The target is a protein phosphatase from Rhodospirillales, possibly just one domain of it: MALPQDPASLNAAAAWQPDLILTLMTVDEIAAKGVTNAVTDVAKLVTDWRHAPIIDYGVPGPAFEAAWPALSTDLHQLIDDGKRVLIHCHGGIGRSGLISARLLVDRGLSPAAAVAAVRSVRPGAIETAEQEHSLTAYAAQK

The starting binder is an antibody Fv: VH: EVQLVQSGAEVKKPGASVKVSCKASGYTFTNLAMHWVRQAPGQGLEWMGRIIPVFNDTNYAQKFQGRVTMTRDTSISTAYMELSRLRSDDTAVYYCARGRFNYWGQGTLVTVSS VL: QSVLTQPPSVSEAPRQRVTISCSGSSSNVGIRKVHWYQQLPGKAPKLLIYYDDGRPAGVSDRFSGSKSGTSASLAISGLQSEDEADYYCAAWDSSEFVFVFGGGTKLTVL

A model of the two together, with the target as the first chain:
């Protein structure tokens, strides 16, 4: 999902009633784009806010991977329980699409099927070849 | 293993301030919010506020606005709660709790007596 | 300040079932998920039920949660003496952006 930056989009995110919000933007990106208040306003929508930064147009780095086992366990538990997980970056296409596809791979889809599924609901999701390759590499580790 | 370890019990006089620490381990401190909750003797749980450590962003219960300050030091994975202008009804056990309150600190008794 | 309404105490015989109610408003319980905490004497609270009806790992299936409108309920079946505790409901309040606890319910197993 794209970062809500106006009252209408923030209200729409709130109305969806997320149980957990995952922010994928780095601190440096948030500062450079001048959107700190937008991110903290989003974080106020839920009790369970999580930060797992990925560089814009990038792939998960070592810090992300170190935190991922615990985070993904929590995300899958919420999904299994029918709860709502809101995953956002800035534009709502690249990094959000990649992490959504990663969850689908965890749940049994091939990388290609996961990419297709994410793109069926968000055209253009997963913006770079490096992001697609990281998903294939992730699946191979399984 | 996630652990939240709080500073020791304190005795304060009315009008003083207290600063309670909560050291986190077993997870990346900046990835989740930290909450502060207190419980007066024989009473229920009372939410005081929370901090989002990565942004140093806070929101407080209205009752504590102007008296509470929540801070952190990300280099040592530690959150702090400072309560000023203490009065006897601030006597309570003060807890830190992570995220959706699935992990709690052991509690810190603050006694305010004249 | 908002407080979710719970009965001050409930009691029931061993191996029976008890429910604990939690009443809030349209800005909290009505639109946000309710969490339940167990507090044994002298201990920190423990998360028991999250998101209305979810059960964390390690929590017995004797504990269940439900919600209808602005009211939530915790049910405990097969009551045991170790279930004697204080129980709190809690929810985020969307109008004030604060977390709100209920007043607490003391459970006695007779």
């Amino acid at each position: 999902m794209a970062l809500p930056q106006d009252p209408a989009s923030l209200n729409a995110a709130a109305a969806w009633q997320p149980d957990l919000i995952l922010t994928l933007m780095t601190v440096d990106e948030i500062a450079a784009k001048g959107v700190t208040n937008a991110v903290t306003d989003v974080a106020k929508l839920v009790t369970d806010w999580r930060h797992a930064p990925i560089i814009d147009y990038g792939v998960p780095g070592p810090a992300f991977e170190a935190a991922w086992p615990a985070l993904s366990t929590d995300l899958h538990q919420l999904i299994d329980d029918g709860k709502r997980v809101l995953i956002h970056c800035h534009g709502g296409i690249g990094r959000s699409g990649l992490i959504s596809a990663r969850l689908l791979v965890d749940r049994g889809l091939s990388p290609a099927a996961a990419v297709a599924a994410v793109r069926s609901v968000r055209p253009g999701a997963i913006e770079t070849a490096e992001q697609e390759h990281s998903l294939t590499a992730y699946a191979a580790q399984k | 293993e996630v652990q939240l370890v709080q500073s020791g019990a304190e005795v304060k006089k009315p009008g003083a301030s207290v600063k309670v620490s909560c050291k986190a381990s077993g997870y990346t401190f900046t990835n989740l919010a930290m909450h502060w909750v207190r419980q007066a003797p024989g009473q229920g749980l009372e939410w005081m506020g929370r901090i989002i450590p990565v942004f140093n962003d806070t929101n407080y219960a209205q009752k504590f606005q102007g008296r509470v300050t929540m801070t952190r030091d990300t280099s040592i994975s530690t959150a702090y709660m400072e309560l000023s202008r203490l009065r006897s009804d601030d006597t309570a056990v003060y807890y830190c709790a992570r995220g959706r309150f699935n992990y709690w600190g052991q509690g810190t008794l603050v006694t305010v007596s004249s | 300040q908002s407080v979710l309404t719970q009965p001050p105490s409930v009691s029931e015989a061993p191996r029976q079932r008890v429910t604990i109610s939690c009443s809030g408003s349209s800005s909290n319980v009505g639109i946000r998920k309710v969490h339940w905490y167990q507090q044994l004497p002298g201990k920190a609270p423990k998360l028991l039920i999250y998101y209305d009806d979810g059960r964390p790992a390690g929590v017995s299936d004797r504990f269940s949660g439900s919600k209808s409108g602005t009211s939530a309920s915790l049910a405990i079946s097969g009551l045991q003496s170790e279930d004697e505790a204080d129980y709190y409901c809690a929810a985020w309040d969307s109008s004030e952006f604060v977390f709100v606890f209920g007043g607490g319910t003391k459970l006695t197993v007779l």

The site centres on a target strand running from Asp48 to His51. On one side lies a helical surface including Ile30, Val39, Thr40 and Lys44, and on the other a polar patch including Gln17, Asp19 and Lys83. Numbering is sequential along each chain and follows no antibody scheme. All structures and changes in binding here are predictions, not measurements. Each variant is built on and compared with the best design so far, called the template.

The first variant combines heavy-chain Gly99Ala with light-chain Tyr50Asn, and it ranks far worse. In CDR-H3, the glycine only grazes target Thr47, and alanine grazes Asp48 as well. The framework tyrosine brushes target Gln77 and Asp81, whereas asparagine finds no lasting contact. Nearby, heavy-chain Arg50 loses its hydrogen bonds to the target backbone and heavy-chain Phe101 leaves Thr47. Either change could be unsettling the fit.

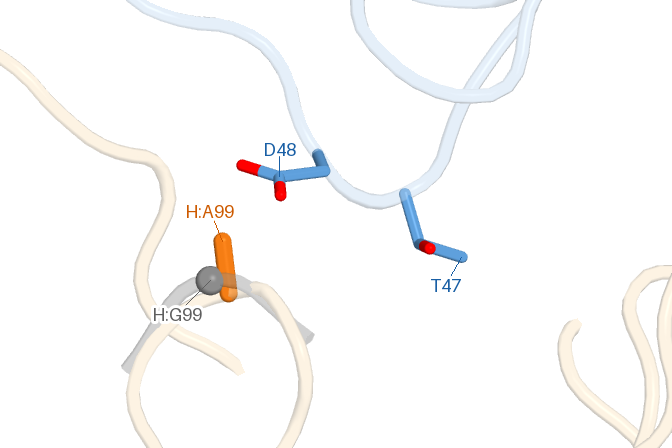
Heavy-chain Gly99Ala beside target Thr47 and Asp48, with the old side chain gray, the new one orange and target residues blue, as in all close-ups. Throughout, dashed lines are the polar contacts of just the one model drawn; some don't hold up in repeat predictions, and the text doesn't count them.

With light-chain Lys33Arg, computed binding stays about level. Both side chains in this CDR-L1 position rest against target Asp19, and arginine adds a salt bridge to it. It also comes close to the positive charge of target Lys83, which may cancel the benefit. The template keeps lysine.

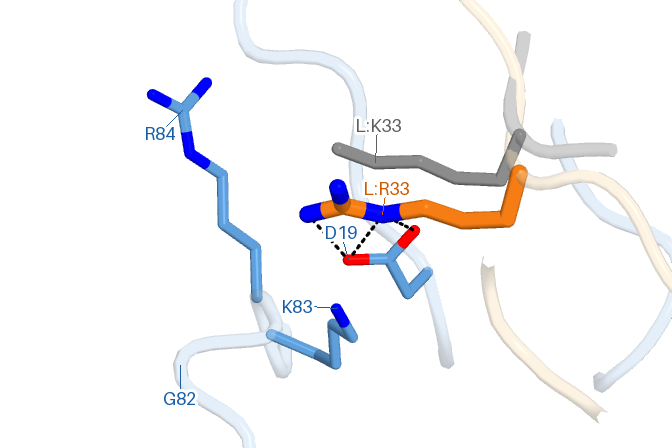
Light-chain Lys33Arg with target Asp19, Lys83 and Arg84.

Heavy-chain Gly99His makes the Fv less likely to bind, by the model. Unlike glycine, histidine packs against target Asp48 and Arg50 and hydrogen-bonds to both, but heavy-chain Phe101 again loses its contact with Thr47. Perhaps a side chain here disturbs the shape of CDR-H3, costing more than the new bonds repay.

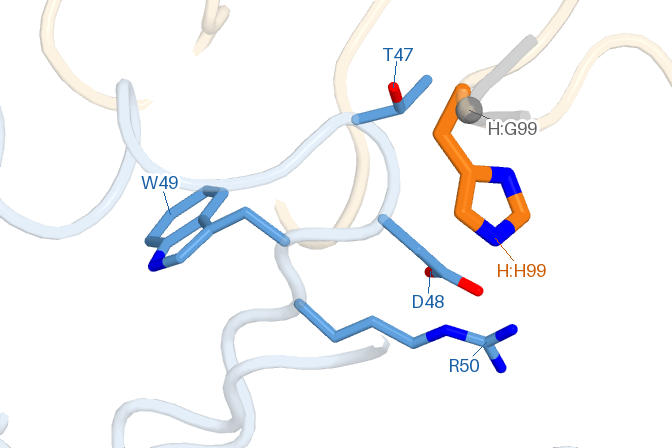
Heavy-chain Gly99His with target Thr47, Asp48, Trp49 and Arg50.

Next come light-chain Ile31Val and Asp53Lys together, and the modelled interface deteriorates. Isoleucine makes a backbone hydrogen bond to target Gln17, which valine hardly reaches. In CDR-L2, aspartate forms a salt bridge with target Lys83, while lysine has no stable partner. Putting a positive charge opposite another is a plausible cause, though the pair does not separate the two effects.

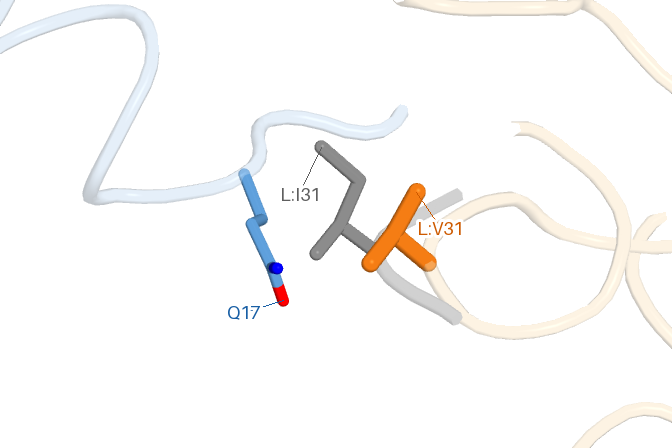
Light-chain Ile31Val next to target Gln17.

Pairing heavy-chain Phe55Leu with heavy-chain Gly99Ala sends computed binding down sharply. The CDR-H2 phenylalanine normally lies across target Ile30, Val39, Thr40 and Trp49, a largely hydrophobic patch that suits a broad ring. The variant cannot be placed on the target with confidence, so its contacts are unknown. Leucine may cover the patch poorly, but Gly99Ala also appears in the earlier large drop and could be responsible.

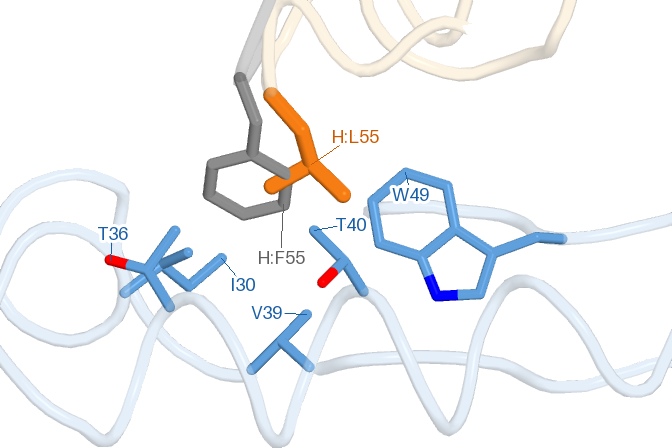
Heavy-chain Phe55Leu with target Ile30, Thr36, Val39, Thr40 and Trp49.

Light-chain Ile31Ser ranks about the same as the template and is not kept. Serine preserves the hydrogen bond to target Gln17, which comes from the binder's backbone and evidently needs no hydrophobic side chain. That tolerance shifts suspicion toward Asp53Lys in the earlier pair, although valine is never tested alone.

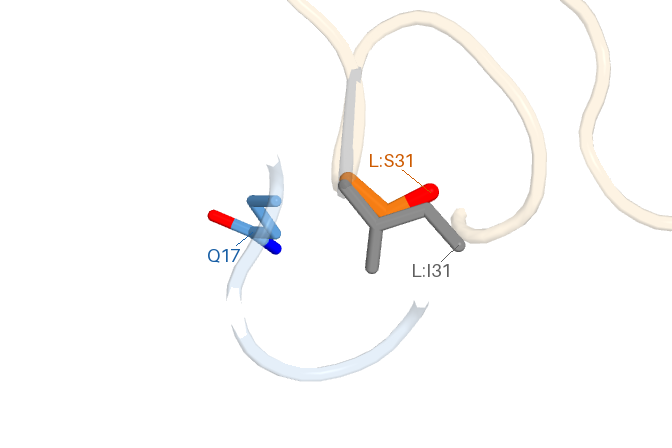
Light-chain Ile31Ser next to target Gln17.

Light-chain Lys33Arg returns alongside light-chain Tyr51Val, and the modelled interface improves. Arginine again forms a salt bridge with target Asp19. In CDR-L2, valine gives up the tyrosine's hydrogen bonds to target Asp19 and Asp48 and its packing against Leu78, but still touches Asp19 and Lys83 and keeps the backbone hydrogen bond to Lys83. Light-chain Tyr50 now covers Leu78 and light-chain Trp92 engages Thr47, while heavy-chain Arg50 loses its bonds to the target backbone.

Since arginine alone makes little difference, the gain seems to come from valine or from the combination, perhaps because a smaller residue lets its neighbours settle. Both changes enter the template.

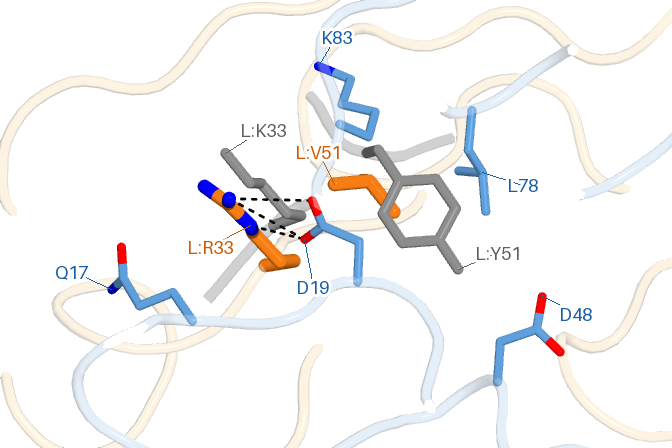
Light-chain Tyr51Val and Lys33Arg with target Gln17, Asp19, Asp48, Leu78 and Lys83.

For heavy-chain Asn31Thr in CDR-H1, computed binding goes down. Both residues make a backbone-to-backbone hydrogen bond with target His51. Asparagine also packs against that residue and reaches its backbone with the side-chain amide. The shorter, branched threonine does neither, which probably explains the loss.

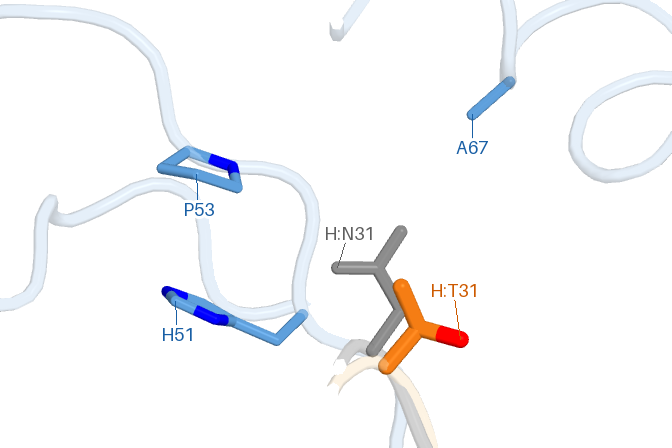
Heavy-chain Asn31Thr with target His51, Pro53 and Ala67.

Light-chain Trp92Leu in CDR-L3 is more likely to bind, by the model. Tryptophan packs against target Thr47 and hydrogen-bonds to it, whereas leucine sits against Val46. A compact aliphatic side chain may fit this loop better than the bulky indole. The contacts explain the gain only partly, since heavy-chain Arg100 also loses a salt bridge to target Asp74 and heavy-chain Phe55 slips off Thr36. Leucine is carried forward.

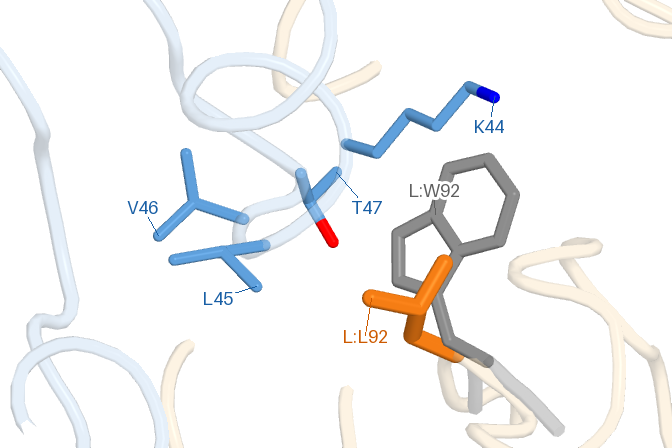
Light-chain Trp92Leu with target Lys44, Leu45, Val46 and Thr47.

Light-chain Arg55Asn leaves the ranking essentially unchanged. Arginine only skims target Gln77 from CDR-L2. With asparagine, the backbone makes a hydrogen bond to that residue, but light-chain Leu92 loses its packing on Val46. This looks like a peripheral position, and arginine stays.

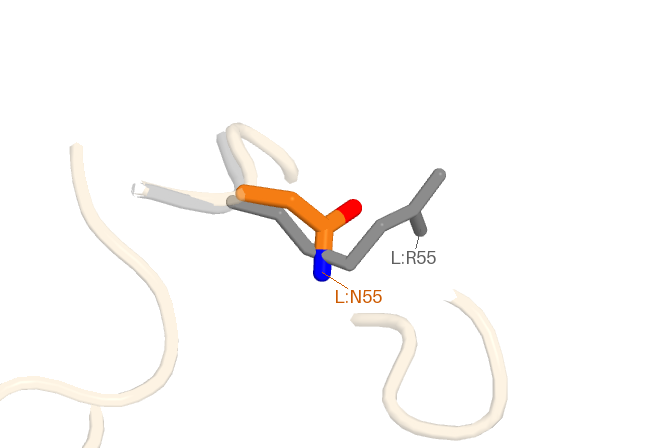
Light-chain Arg55Asn, with no target residue near enough to be drawn.

After light-chain Phe97Met, the modelled interface is neither better nor worse. Both CDR-L3 side chains lie against target Lys44 and Leu45, although light-chain Leu92 again loses Val46. A flexible hydrophobic chain apparently serves as well as a ring here. The template is unchanged.

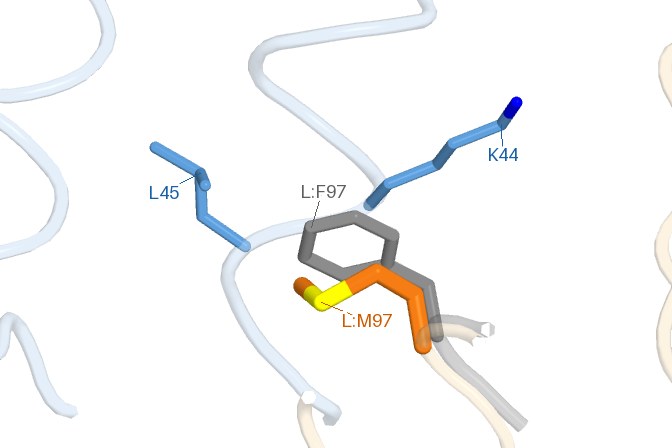
Light-chain Phe97Met against target Lys44 and Leu45.

Heavy-chain Ile52Leu together with light-chain Arg32Lys ranks better. Leucine packs on target Trp49 from CDR-H2, as isoleucine does, and lysine keeps the arginine's hydrogen bond from CDR-L1 to the backbone of target Leu45. The same contacts persist, so they do not explain the gain. A subtle improvement in shape is possible, but neither change can be credited alone. Both join the template.

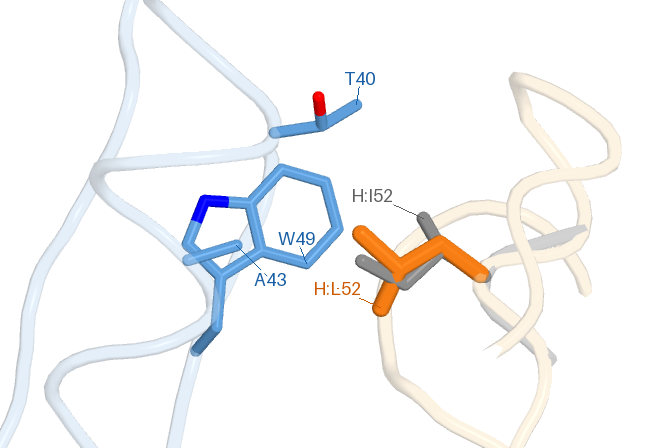
Heavy-chain Ile52Leu with target Thr40, Ala43 and Trp49.

When heavy-chain Arg50Trp is combined with heavy-chain Phe55Pro, the modelled interface deteriorates badly. The arginine scarcely touches target Lys44 in this template, and tryptophan adds packing against Ala43 and Lys44. Proline, however, retains only Thr36 from the phenylalanine's patch, abandoning target Ile30, Val39, Thr40 and Trp49. Uncovering that surface is the likelier cause, though proline's backbone constraint or tryptophan's bulk could also distort CDR-H2.

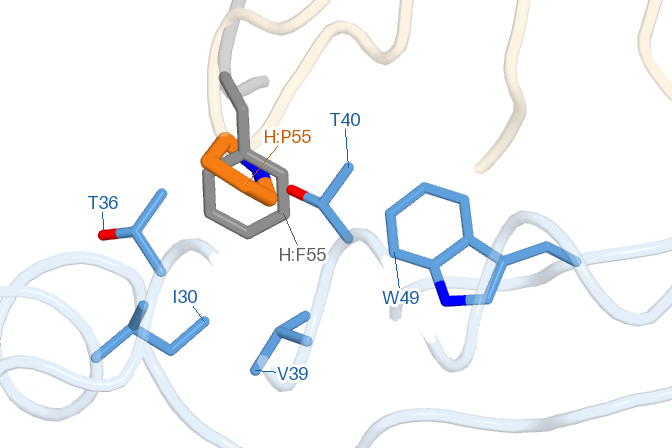
Heavy-chain Phe55Pro with target Ile30, Thr36, Val39, Thr40 and Trp49.

Heavy-chain Leu32His plus light-chain Phe99Asn holds computed binding roughly steady. In CDR-H1, histidine rests against target Arg50 just as leucine does. In CDR-L3, asparagine trades the phenylalanine's packing on target Thr47 for a hydrogen bond. Threonine offers both a methyl and a hydroxyl, so either kind of partner is reasonable. Neither change is adopted.

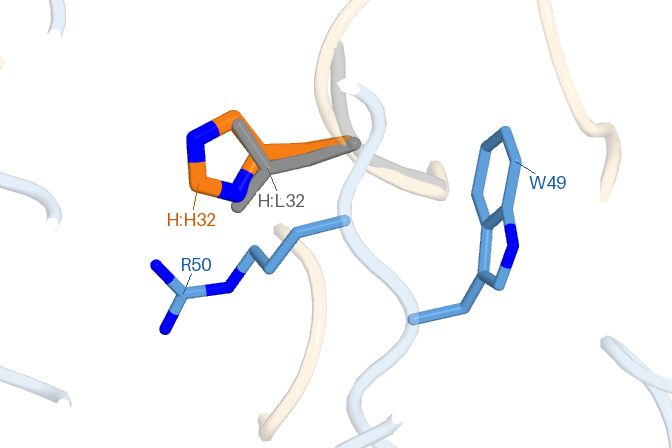
Heavy-chain Leu32His with target Trp49 and Arg50.

The heavy-chain Thr30Tyr variant ranks worse. Threonine makes only glancing contact with target His51, and tyrosine has no consistent contact at all. So small a loss hardly accounts for the result, though the large ring might disturb CDR-H1 next to heavy-chain Asn31.

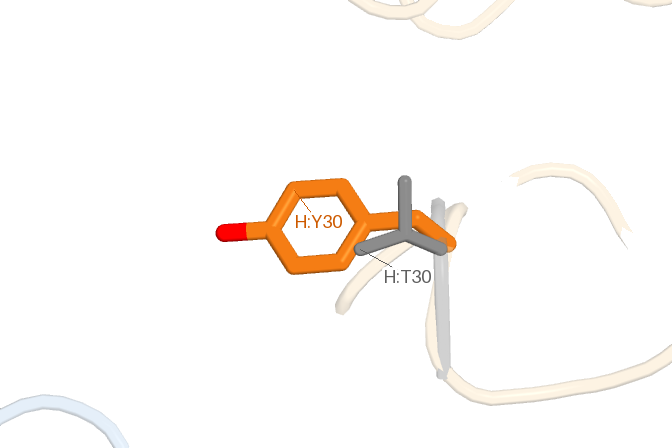
Heavy-chain Thr30Tyr, with no target residue close enough to appear.

Light-chain Arg33Tyr is much less likely to bind, by the model. Tyrosine still packs against target Asp19, and it adds packing on Gln17 and a hydrogen bond to that residue's backbone. It cannot replace the arginine's salt bridge with Asp19, however. Given that lysine and arginine rank alike earlier, positive charge seems to matter here, even with target Arg84 close by.

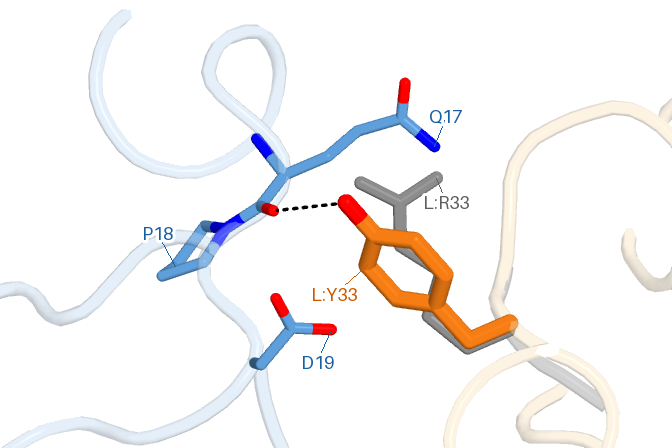
Light-chain Arg33Tyr with target Gln17, Pro18 and Asp19.

Heavy-chain Leu32Gln has no appreciable effect on the ranking and is not retained. Glutamine lies against target Arg50, as leucine and histidine do. The position appears to need only a medium-sized side chain alongside that arginine, polar or not.

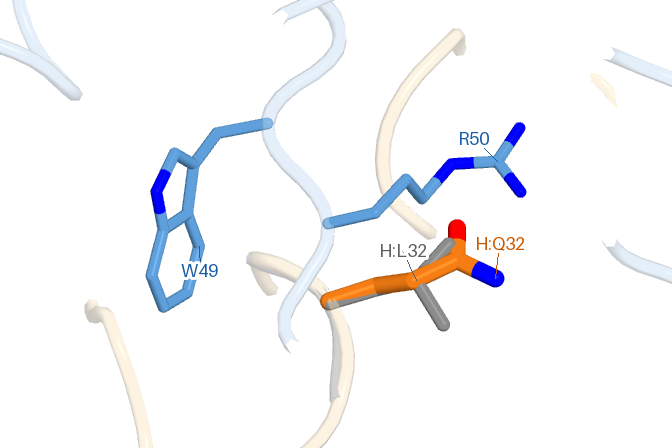
Heavy-chain Leu32Gln with target Trp49 and Arg50.

The best design overall carries heavy-chain Ile52Leu and light-chain Arg32Lys, Lys33Arg, Tyr51Val and Trp92Leu. It ranks far better than the starting Fv, and its interface is predicted with confidence: VH: EVQLVQSGAEVKKPGASVKVSCKASGYTFTNLAMHWVRQAPGQGLEWMGRILPVFNDTNYAQKFQGRVTMTRDTSISTAYMELSRLRSDDTAVYYCARGRFNYWGQGTLVTVSS VL: QSVLTQPPSVSEAPRQRVTISCSGSSSNVGIKRVHWYQQLPGKAPKLLIYVDDGRPAGVSDRFSGSKSGTSASLAISGLQSEDEADYYCAALDSSEFVFVFGGGTKLTVL

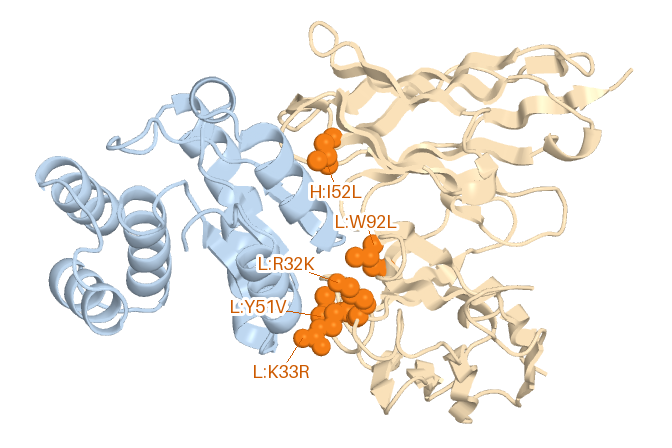
The whole final complex, with the target pale blue, the binder pale orange and side chains that differ from the start shown as orange spheres.

For the heavy chain, the predictions favor hydrophobic cover around target Trp49, supplied by Leu52, Val54 and the broad ring of Phe55, which extends over target Ile30, Val39 and Thr40. They also favor heavy-chain Asn31 for its side-chain bond to the backbone of target His51. In CDR-H3, Arg100 pairs with target Asp48 and Phe101 packs on Thr47, though neither is varied.

For the light chain, the predictions favor a positive residue at 33 facing target Asp19 and probably a negative one at 53 facing Lys83. Compact aliphatic residues do well at light-chain 51 and 92, and a basic residue at 32 reaches the backbone of target Leu45. There appears to be some freedom at heavy-chain 32 and light-chain 31, 55, 97 and 99.

The changes to avoid are tyrosine at light-chain 33 or heavy-chain 30, threonine at heavy-chain 31 and histidine at heavy-chain 99, where glycine is the safest choice. Replacing heavy-chain Phe55, shrinking light-chain Tyr50 or reversing the charge of light-chain Asp53 also looks risky, although that evidence comes only from paired changes.